Q: The target is a thioredoxin family protein from Bacillus: MVVEEWQEIRTGDIMKHKELALFLFTPICGTCKLAEKMLTVIQELLPDFPIKKVNLNYTPELASEWEIQSVPCLLLFKHGVLIKKIFAFQSVDYLYKEIKYLCSTEE

The starting binder is a nanobody, numbered sequentially along its chain: QVQLQESGGGLVQAGGSLRLSCVASGRTLSNYDMVWFRQAPGKERKFVAAIKDGTTVYAESVKGRFTISRDNAKNTVHLQMNSLKPEDTAVYYCHSFNLGLREHYWGKGTQVTVSS

The two are predicted to dock like this:
């Protein structure tokens, strides 16, 4: 199972989702491959939760917009609002709990 | 301030070779990701290859045929394209990226046309 890639991302795309995870990567980033495998497992566990990946080489301006210092990075959005930036993925269990917590909060 | 200029494009028959160059001016980019993209008419820009600190990565469609290399003394990145196919026809863009500095630059592109 593959995390869907967005080449271009707009504010409207983010705001369409109640909850959304964006995985930021670059092709040269070696640790990003492991991070993506972890997110593939999460997607299998949560098939209805939107996880998308974004290659920052296509949209480098987003690094400044969201103050991204390194990749891999997972951004958690709720109703279009950036709630959390995760740079240390740690484990599938950690990421699963973070996403479940995001989904459990009422808007 | 920083400018990237591609060169080496042109018309070549299928099976032929071309070598693209990307020269940076204004600053030494030795610690940047240097990336080649290409864009065929009417299609989205696509990743081709990247190099940083001697590590290289290639799109599946070009593995074994294209080689990216870097000459830091000349602030230049090369893309050696062998066994060219008509589907390699595109404008090729050089891109540099440093996430920690939040810097990125694009070249203007060079046309590669592969005839059958």

A: All structures here are modeled, so every effect on binding is a prediction rather than a measurement.

Q: What is the verdict on L99→Q with G100→S, in the binder's CDR3?

A: Strongly detrimental, by prediction. L99 lies against the target's L56, I68, Q69, S70 and V71, while G100 only grazes Q69. The variant has no reliable pose. A polar glutamine may suit that partly hydrophobic patch poorly, but the serine could also be responsible.

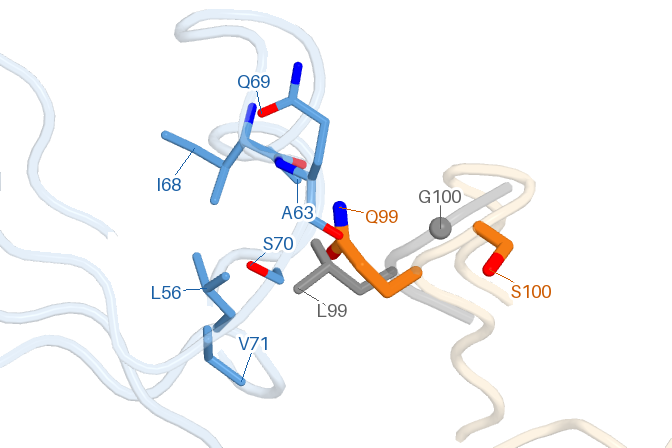
L99→Q and G100→S on the earlier pose near target L56 and I68 to V71, with old side chains gray, new ones orange and target residues blue. Each close-up shows one of several predicted models, with close polar atoms joined by dashes; some don't hold up in repeat predictions, and the text doesn't count them.

Q: Is the R102→E variant, also in CDR3, a poorer binder than the best design so far?

A: Yes, it is predicted to be poorer. R102 rests against the target's E67, whereas the glutamate touches and hydrogen-bonds to Q69 instead. Repulsion between like charges may keep it from E67, and the new bond apparently does not compensate.

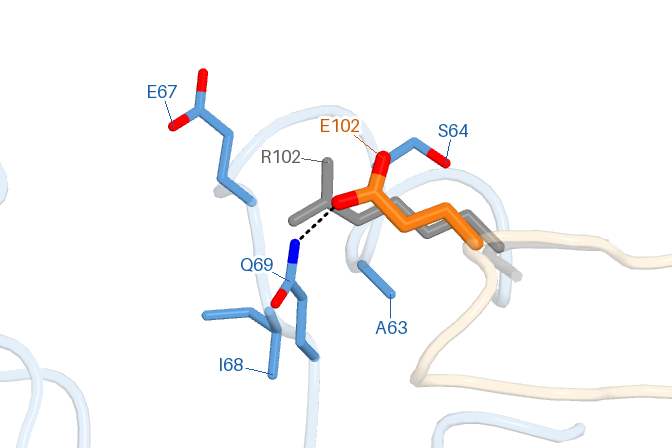
R102→E beside target E67, I68 and Q69.

Q: Is D33→S, in CDR1, a neutral change for binding?

A: No, it is predicted to be highly detrimental. D33 only brushes the target's T26, I28 and N57, yet with serine the complex cannot be placed confidently. Such faint contacts do not explain the loss.

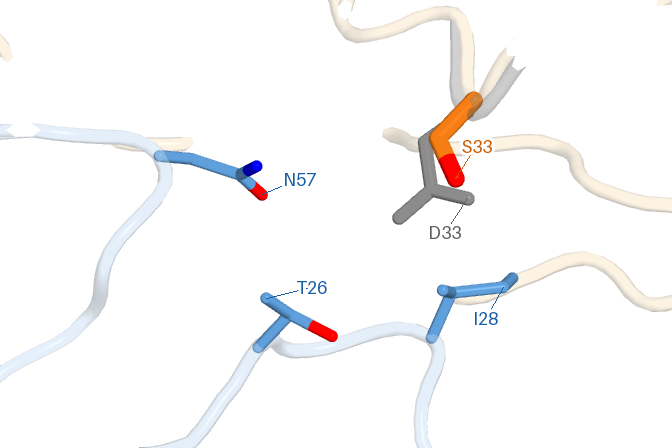
D33→S, overlaid on the earlier pose near target T26, I28 and N57.

Q: Would D33→K strengthen the binder's grip?

A: No, the modeled grip weakens sharply, with no dependable pose. Lysine is longer and reverses the charge. Since the small, neutral serine also fares badly, the aspartate itself may matter, perhaps by supporting the binder's loop shape.

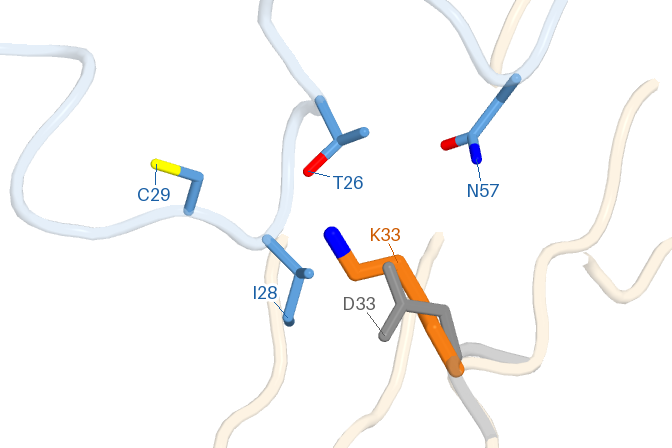
D33→K on the earlier pose, with target T26, I28, C29 and N57.

Q: What is the verdict on V35→L in CDR1 together with F97→L in CDR3?

A: Detrimental in the prediction. V35 scarcely reaches the target's N57, while the F97 ring sits against T26, L56 and P60. The variant's placement is uncertain. Losing the flat ring or adding bulk at position 35 could each be the cause.

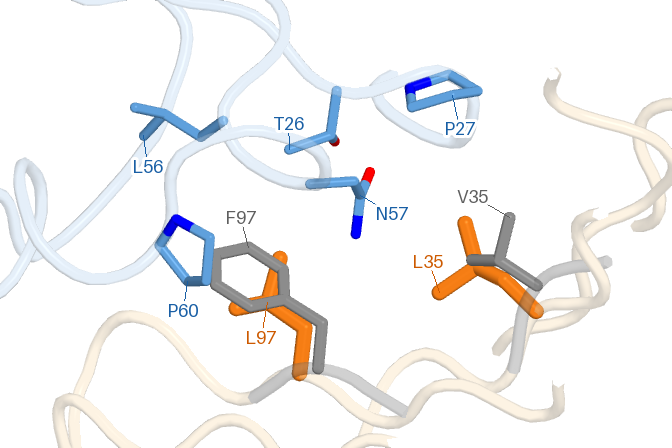
V35→L and F97→L near target T26, L56, N57 and P60.

Q: Is the L99→V variant a poorer binder than the best design so far?

A: No, it is predicted to bind better, and it becomes the best design so far. Valine keeps contact with the target's I68 and S70 but gives up L56, Q69 and V71. Elsewhere, the binder's D33 settles against I28 and its F97 reaches A63. A shorter hydrophobic side chain may let the neighboring residues seat more closely.

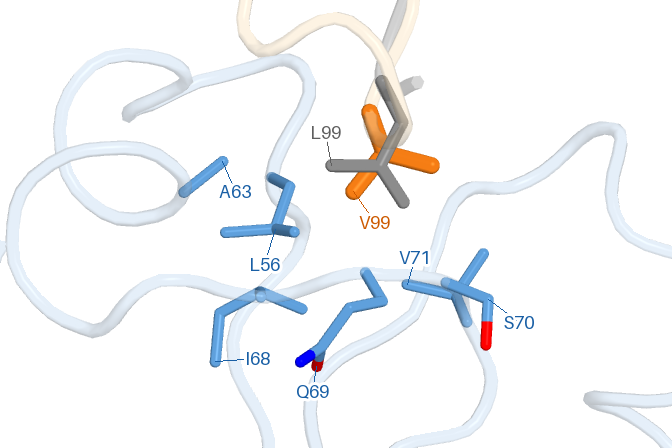
L99→V beside target L56, A63 and I68 to V71.

Q: With V99 carried forward, is D33→E plus V99→Y a neutral change?

A: No, the expected loss is large. D33's contact with the target's I28 and V99's with I68 and S70 give way to an unreliable pose. Glutamate keeps the charge but lengthens the side chain, and tyrosine is far bulkier than valine. Either could crowd the interface.

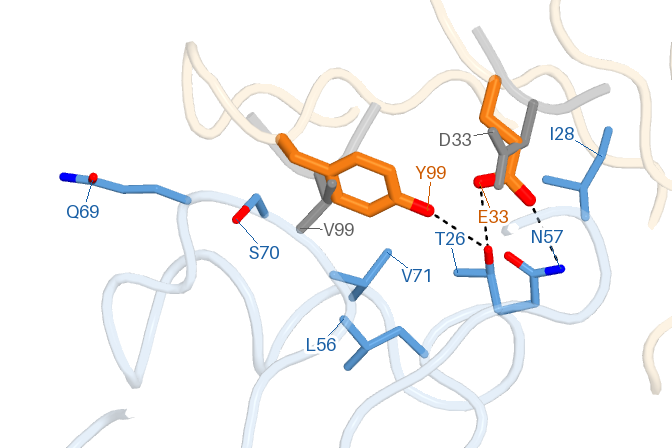
D33→E and V99→Y near target T26, I28, Q69 and S70.

Q: Would D33→N with R102→M tighten the grip?

A: No, it is predicted to loosen greatly, and no convincing pose emerges. In the best design so far, D33 touches the target's I28, and R102 lies along A63, S64 and E67. Both substitutions remove a charge while roughly keeping the size, and their effects cannot be separated.

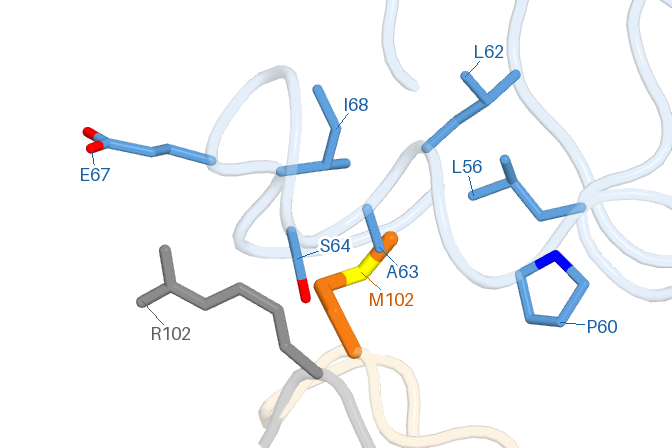
R102→M, placed on the earlier pose near target A63, S64 and E67.

Q: What is the verdict on F97→V with R102→G?

A: Very detrimental, as computed. F97 covers the target's T26, L56, P60 and A63, and R102 continues that coverage to S64 and E67. Shrinking one side chain and removing the other probably strips away much of CDR3's contact surface, though the pose is too uncertain to show it.

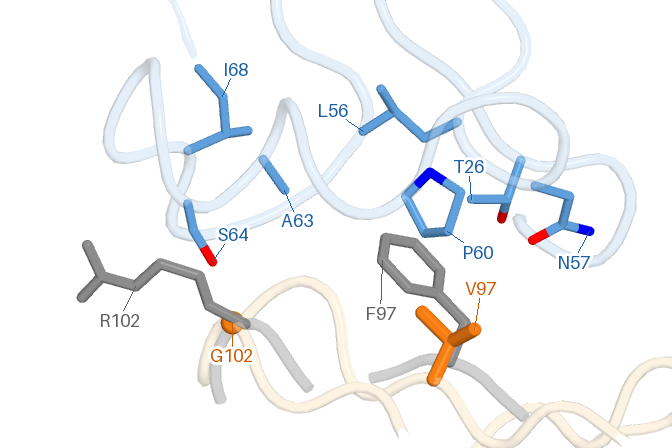
F97→V and R102→G facing target T26, L56, P60, A63 and S64.

Q: Is the V99→D variant a poorer binder than the best design so far?

A: Yes, far poorer by prediction, with no trustworthy pose. Valine nestles against the target's I68 and S70. Aspartate is similar in size but charged, and shedding its water there is probably costly. This lone substitution suggests that position 99 needs a nonpolar side chain.

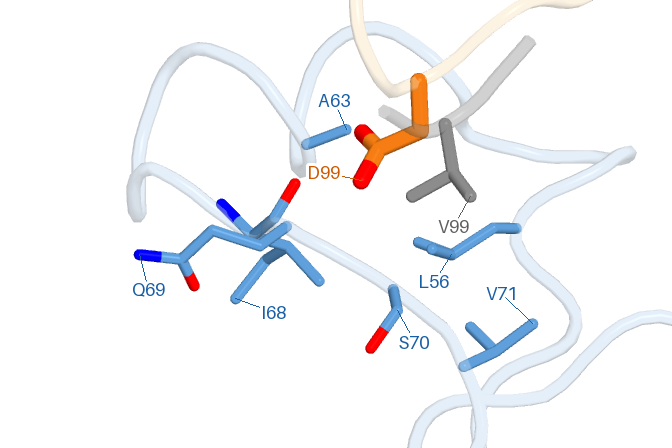
V99→D, overlaid on the earlier pose beside target I68, Q69, S70 and V71.

Q: Is F97→W neutral as far as binding goes?

A: No, it is predicted to do great harm. Phenylalanine fits against the target's T26, L56, P60 and A63, while tryptophan yields no confident placement. Being aromatic seems insufficient, perhaps because the larger double ring lacks room.

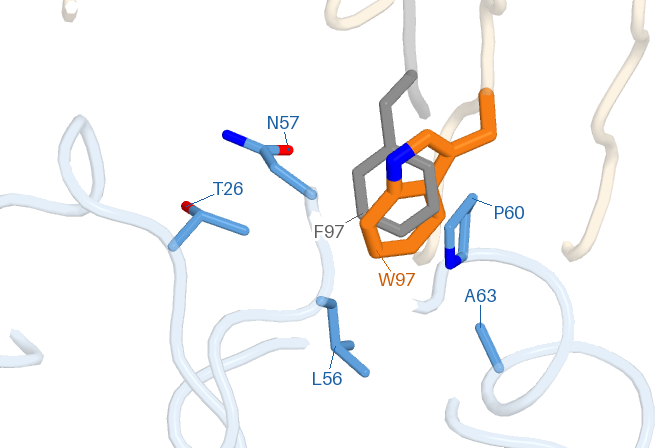
F97→W among target T26, L56, P60 and A63.

Q: Would F97→I strengthen the hold on the target?

A: No, the computed hold is much weaker and the pose doubtful. Isoleucine is hydrophobic, but its branched shape may not span the same target residues as a flat ring. Together with the tryptophan result, this suggests a site particular about both size and shape.

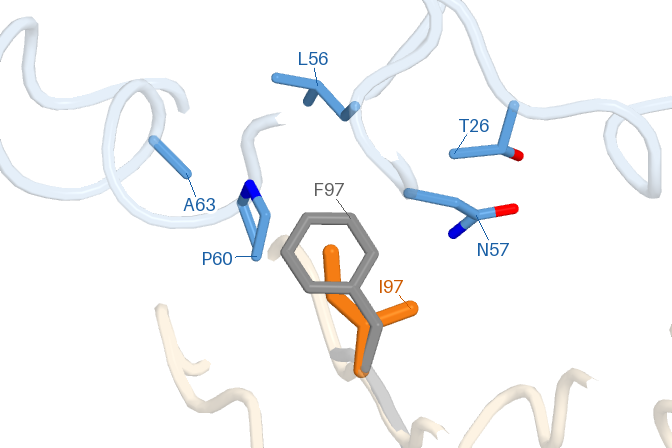
F97→I near target T26, L56, N57, P60 and A63.

Q: What is the verdict on V57→W, in the binder's CDR2?

A: Severely detrimental in the model. V57 touches the target's P27 and I28, and the variant cannot be positioned reliably. Those loop residues offer a nonpolar surface, but probably too little space for tryptophan.

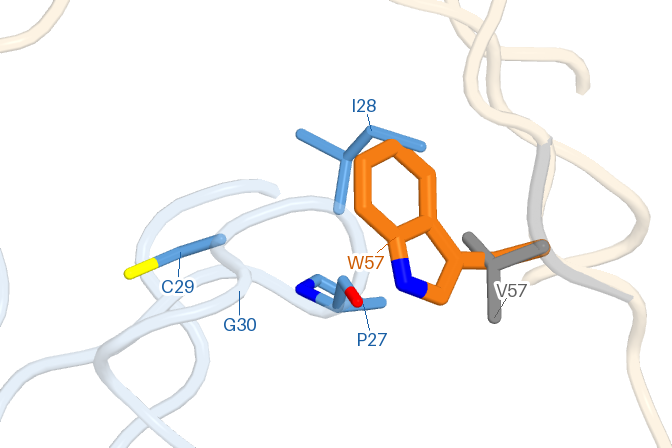
V57→W on the earlier pose, beside target P27, I28, C29 and G30.

Q: Is the variant with G100→A and R102→W a poorer binder than the best design so far?

A: No, it is predicted to be better, and both substitutions are carried forward alongside V99. Where glycine only grazed the target's Q69, the backbone of A100 hydrogen-bonds to it. W102 retains arginine's contacts with A63, S64 and E67, extends to I68 and Q69, and hydrogen-bonds to the I68 backbone. The binder's V99 also meets Q69.

Tryptophan offers a broad face and a hydrogen-bond donor, and alanine may steady the loop. Neither can be credited alone, but the pair shows that position 102 can do without a positive charge.

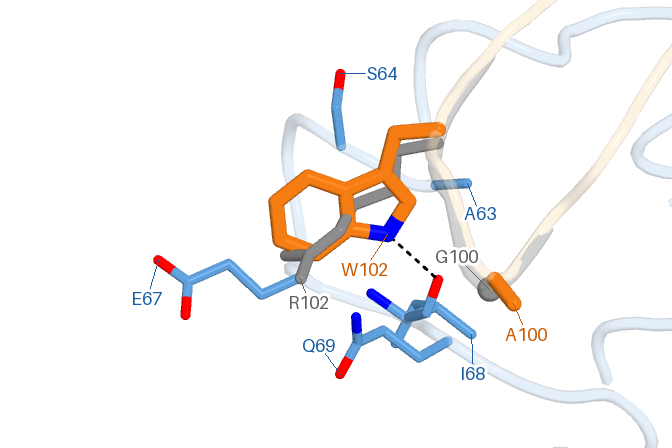
G100→A and R102→W alongside target A63, S64, E67, I68 and Q69.

Q: Is D33→G with A50→D, in CDR2, a neutral change?

A: No, the predicted damage is large, and the pose is unresolved. In the best design so far, D33 lightly touches the target's T26, I28 and N57, and A50 just reaches I28. A new charge beside that isoleucine could be unfavorable, but losing D33 might be enough by itself.

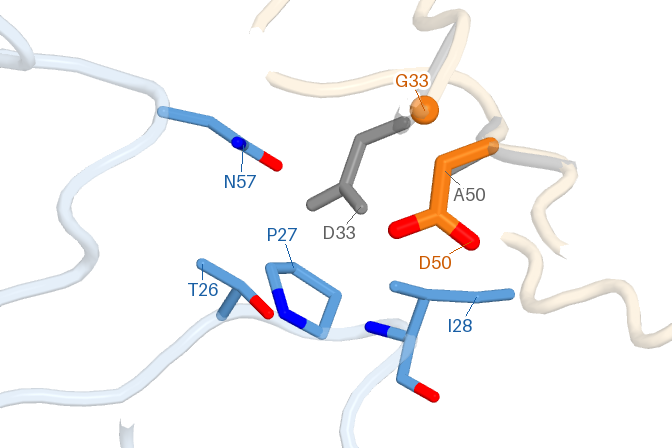
D33→G and A50→D on the earlier pose, near target T26, P27, I28 and N57.

Q: Would D33→S with H104→D, in CDR3, strengthen the grip?

A: No, a much weaker grip is expected, without a credible pose. H104 leans on the target's P60 and E61, so aspartate could be repelled by E61. However, D33→S alone is already very unfavorable in the starting design, which leaves the share of H104→D unknown.

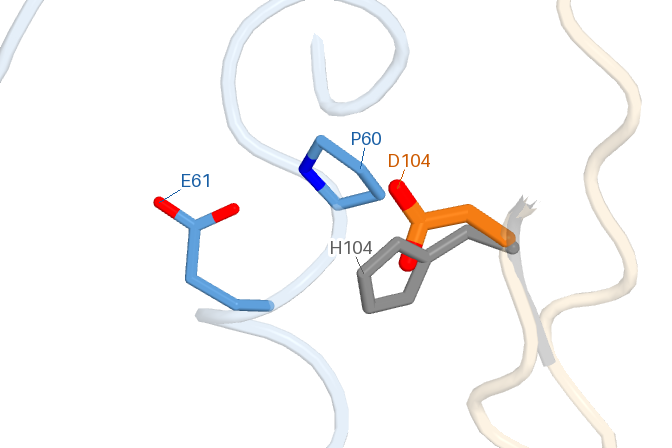
H104→D, laid onto the earlier pose beside target P60 and E61.

Q: What is the verdict on T55→I with V57→L, both in CDR2?

A: Strongly detrimental, the model suggests. T55 contacts the target's I28, and V57 contacts P27 and I28, while the variant has no secure placement. Both replacements are hydrophobic and somewhat larger, so fit may matter more here than added nonpolar surface. Either could be responsible.

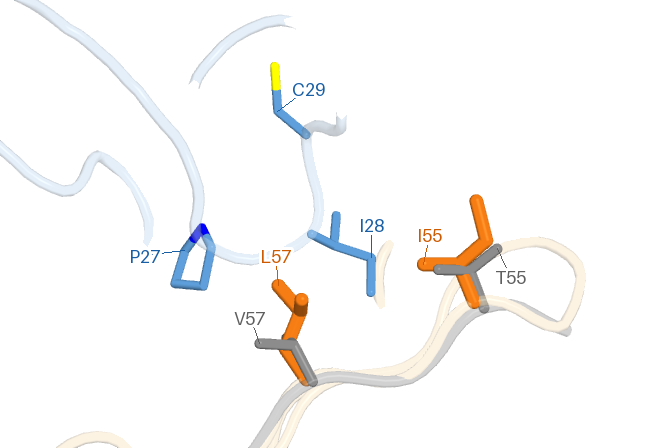
T55→I and V57→L on the earlier pose, next to target P27, I28 and C29.

Q: Is the variant with H95→Y and A100→H, both in CDR3, a poorer binder than the best design so far?

A: Yes, much poorer by prediction. Like H95, tyrosine touches the target's N57 and hydrogen-bonds to its backbone, but it loses P60. The bond from A100's backbone to Q69 is replaced by one from H100 to the backbone of Q69. The binder's F97 also loses A63, and H104 loses E61. The larger side chains may ease CDR3 off the target's helix, though neither is tested alone.

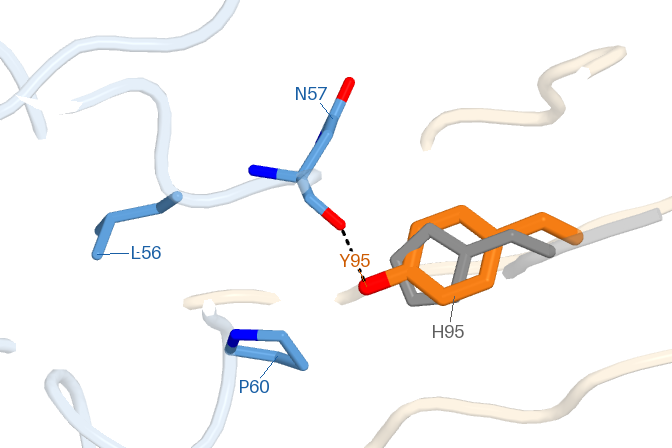
H95→Y near target L56, N57 and P60.

Q: Which design is best overall?

A: The one carrying L99→V, G100→A and R102→W. It is predicted to bind far better than the start, with moderate confidence in its modeled interface.

Its sequence is: QVQLQESGGGLVQAGGSLRLSCVASGRTLSNYDMVWFRQAPGKERKFVAAIKDGTTVYAESVKGRFTISRDNAKNTVHLQMNSLKPEDTAVYYCHSFNVALWEHYWGKGTQVTVSS

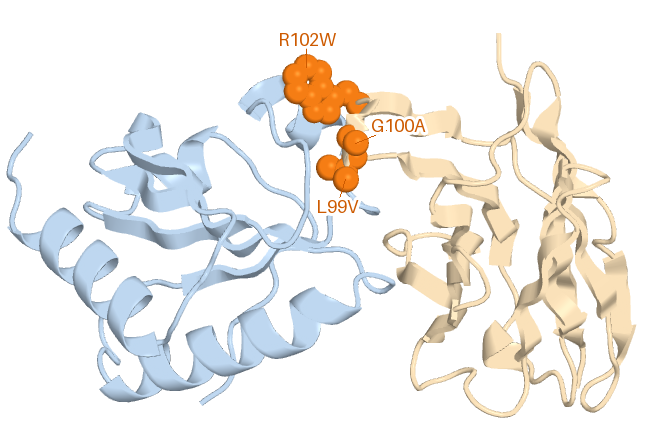
The whole final complex, with the target pale blue, the binder pale orange and the side chains that differ from the start as orange spheres.

Q: What does this target want from a binder?

A: The predictions favor a closely fitted CDR3 across the target's helical P60, E61, A63 and S64 and the adjoining loops. Phenylalanine suits binder position 97, against T26, L56, P60 and A63. Position 99 does best with a small hydrophobic valine beside Q69 and S70. Alanine at 100 and tryptophan at 102 work as a pair, hydrogen-bonding to Q69 and the I68 backbone while the tryptophan covers A63, S64 and E67. Histidines at 95 and 104 flank the target's P60, with H95 bonding to the N57 backbone.

Outside CDR3, the binder's K52, T55 and V57 gather around the target's I28. Framework residues F37 and F47, never varied, supply aromatic contacts with N57, Y58 and P27, and F47's backbone hydrogen-bonds to Y58.

The predictions also favor keeping the binder's D33, despite its faint contacts. They disfavor acidic side chains at binder positions 99 and 102, a larger ring or a branched side chain at 97, and extra bulk at 57.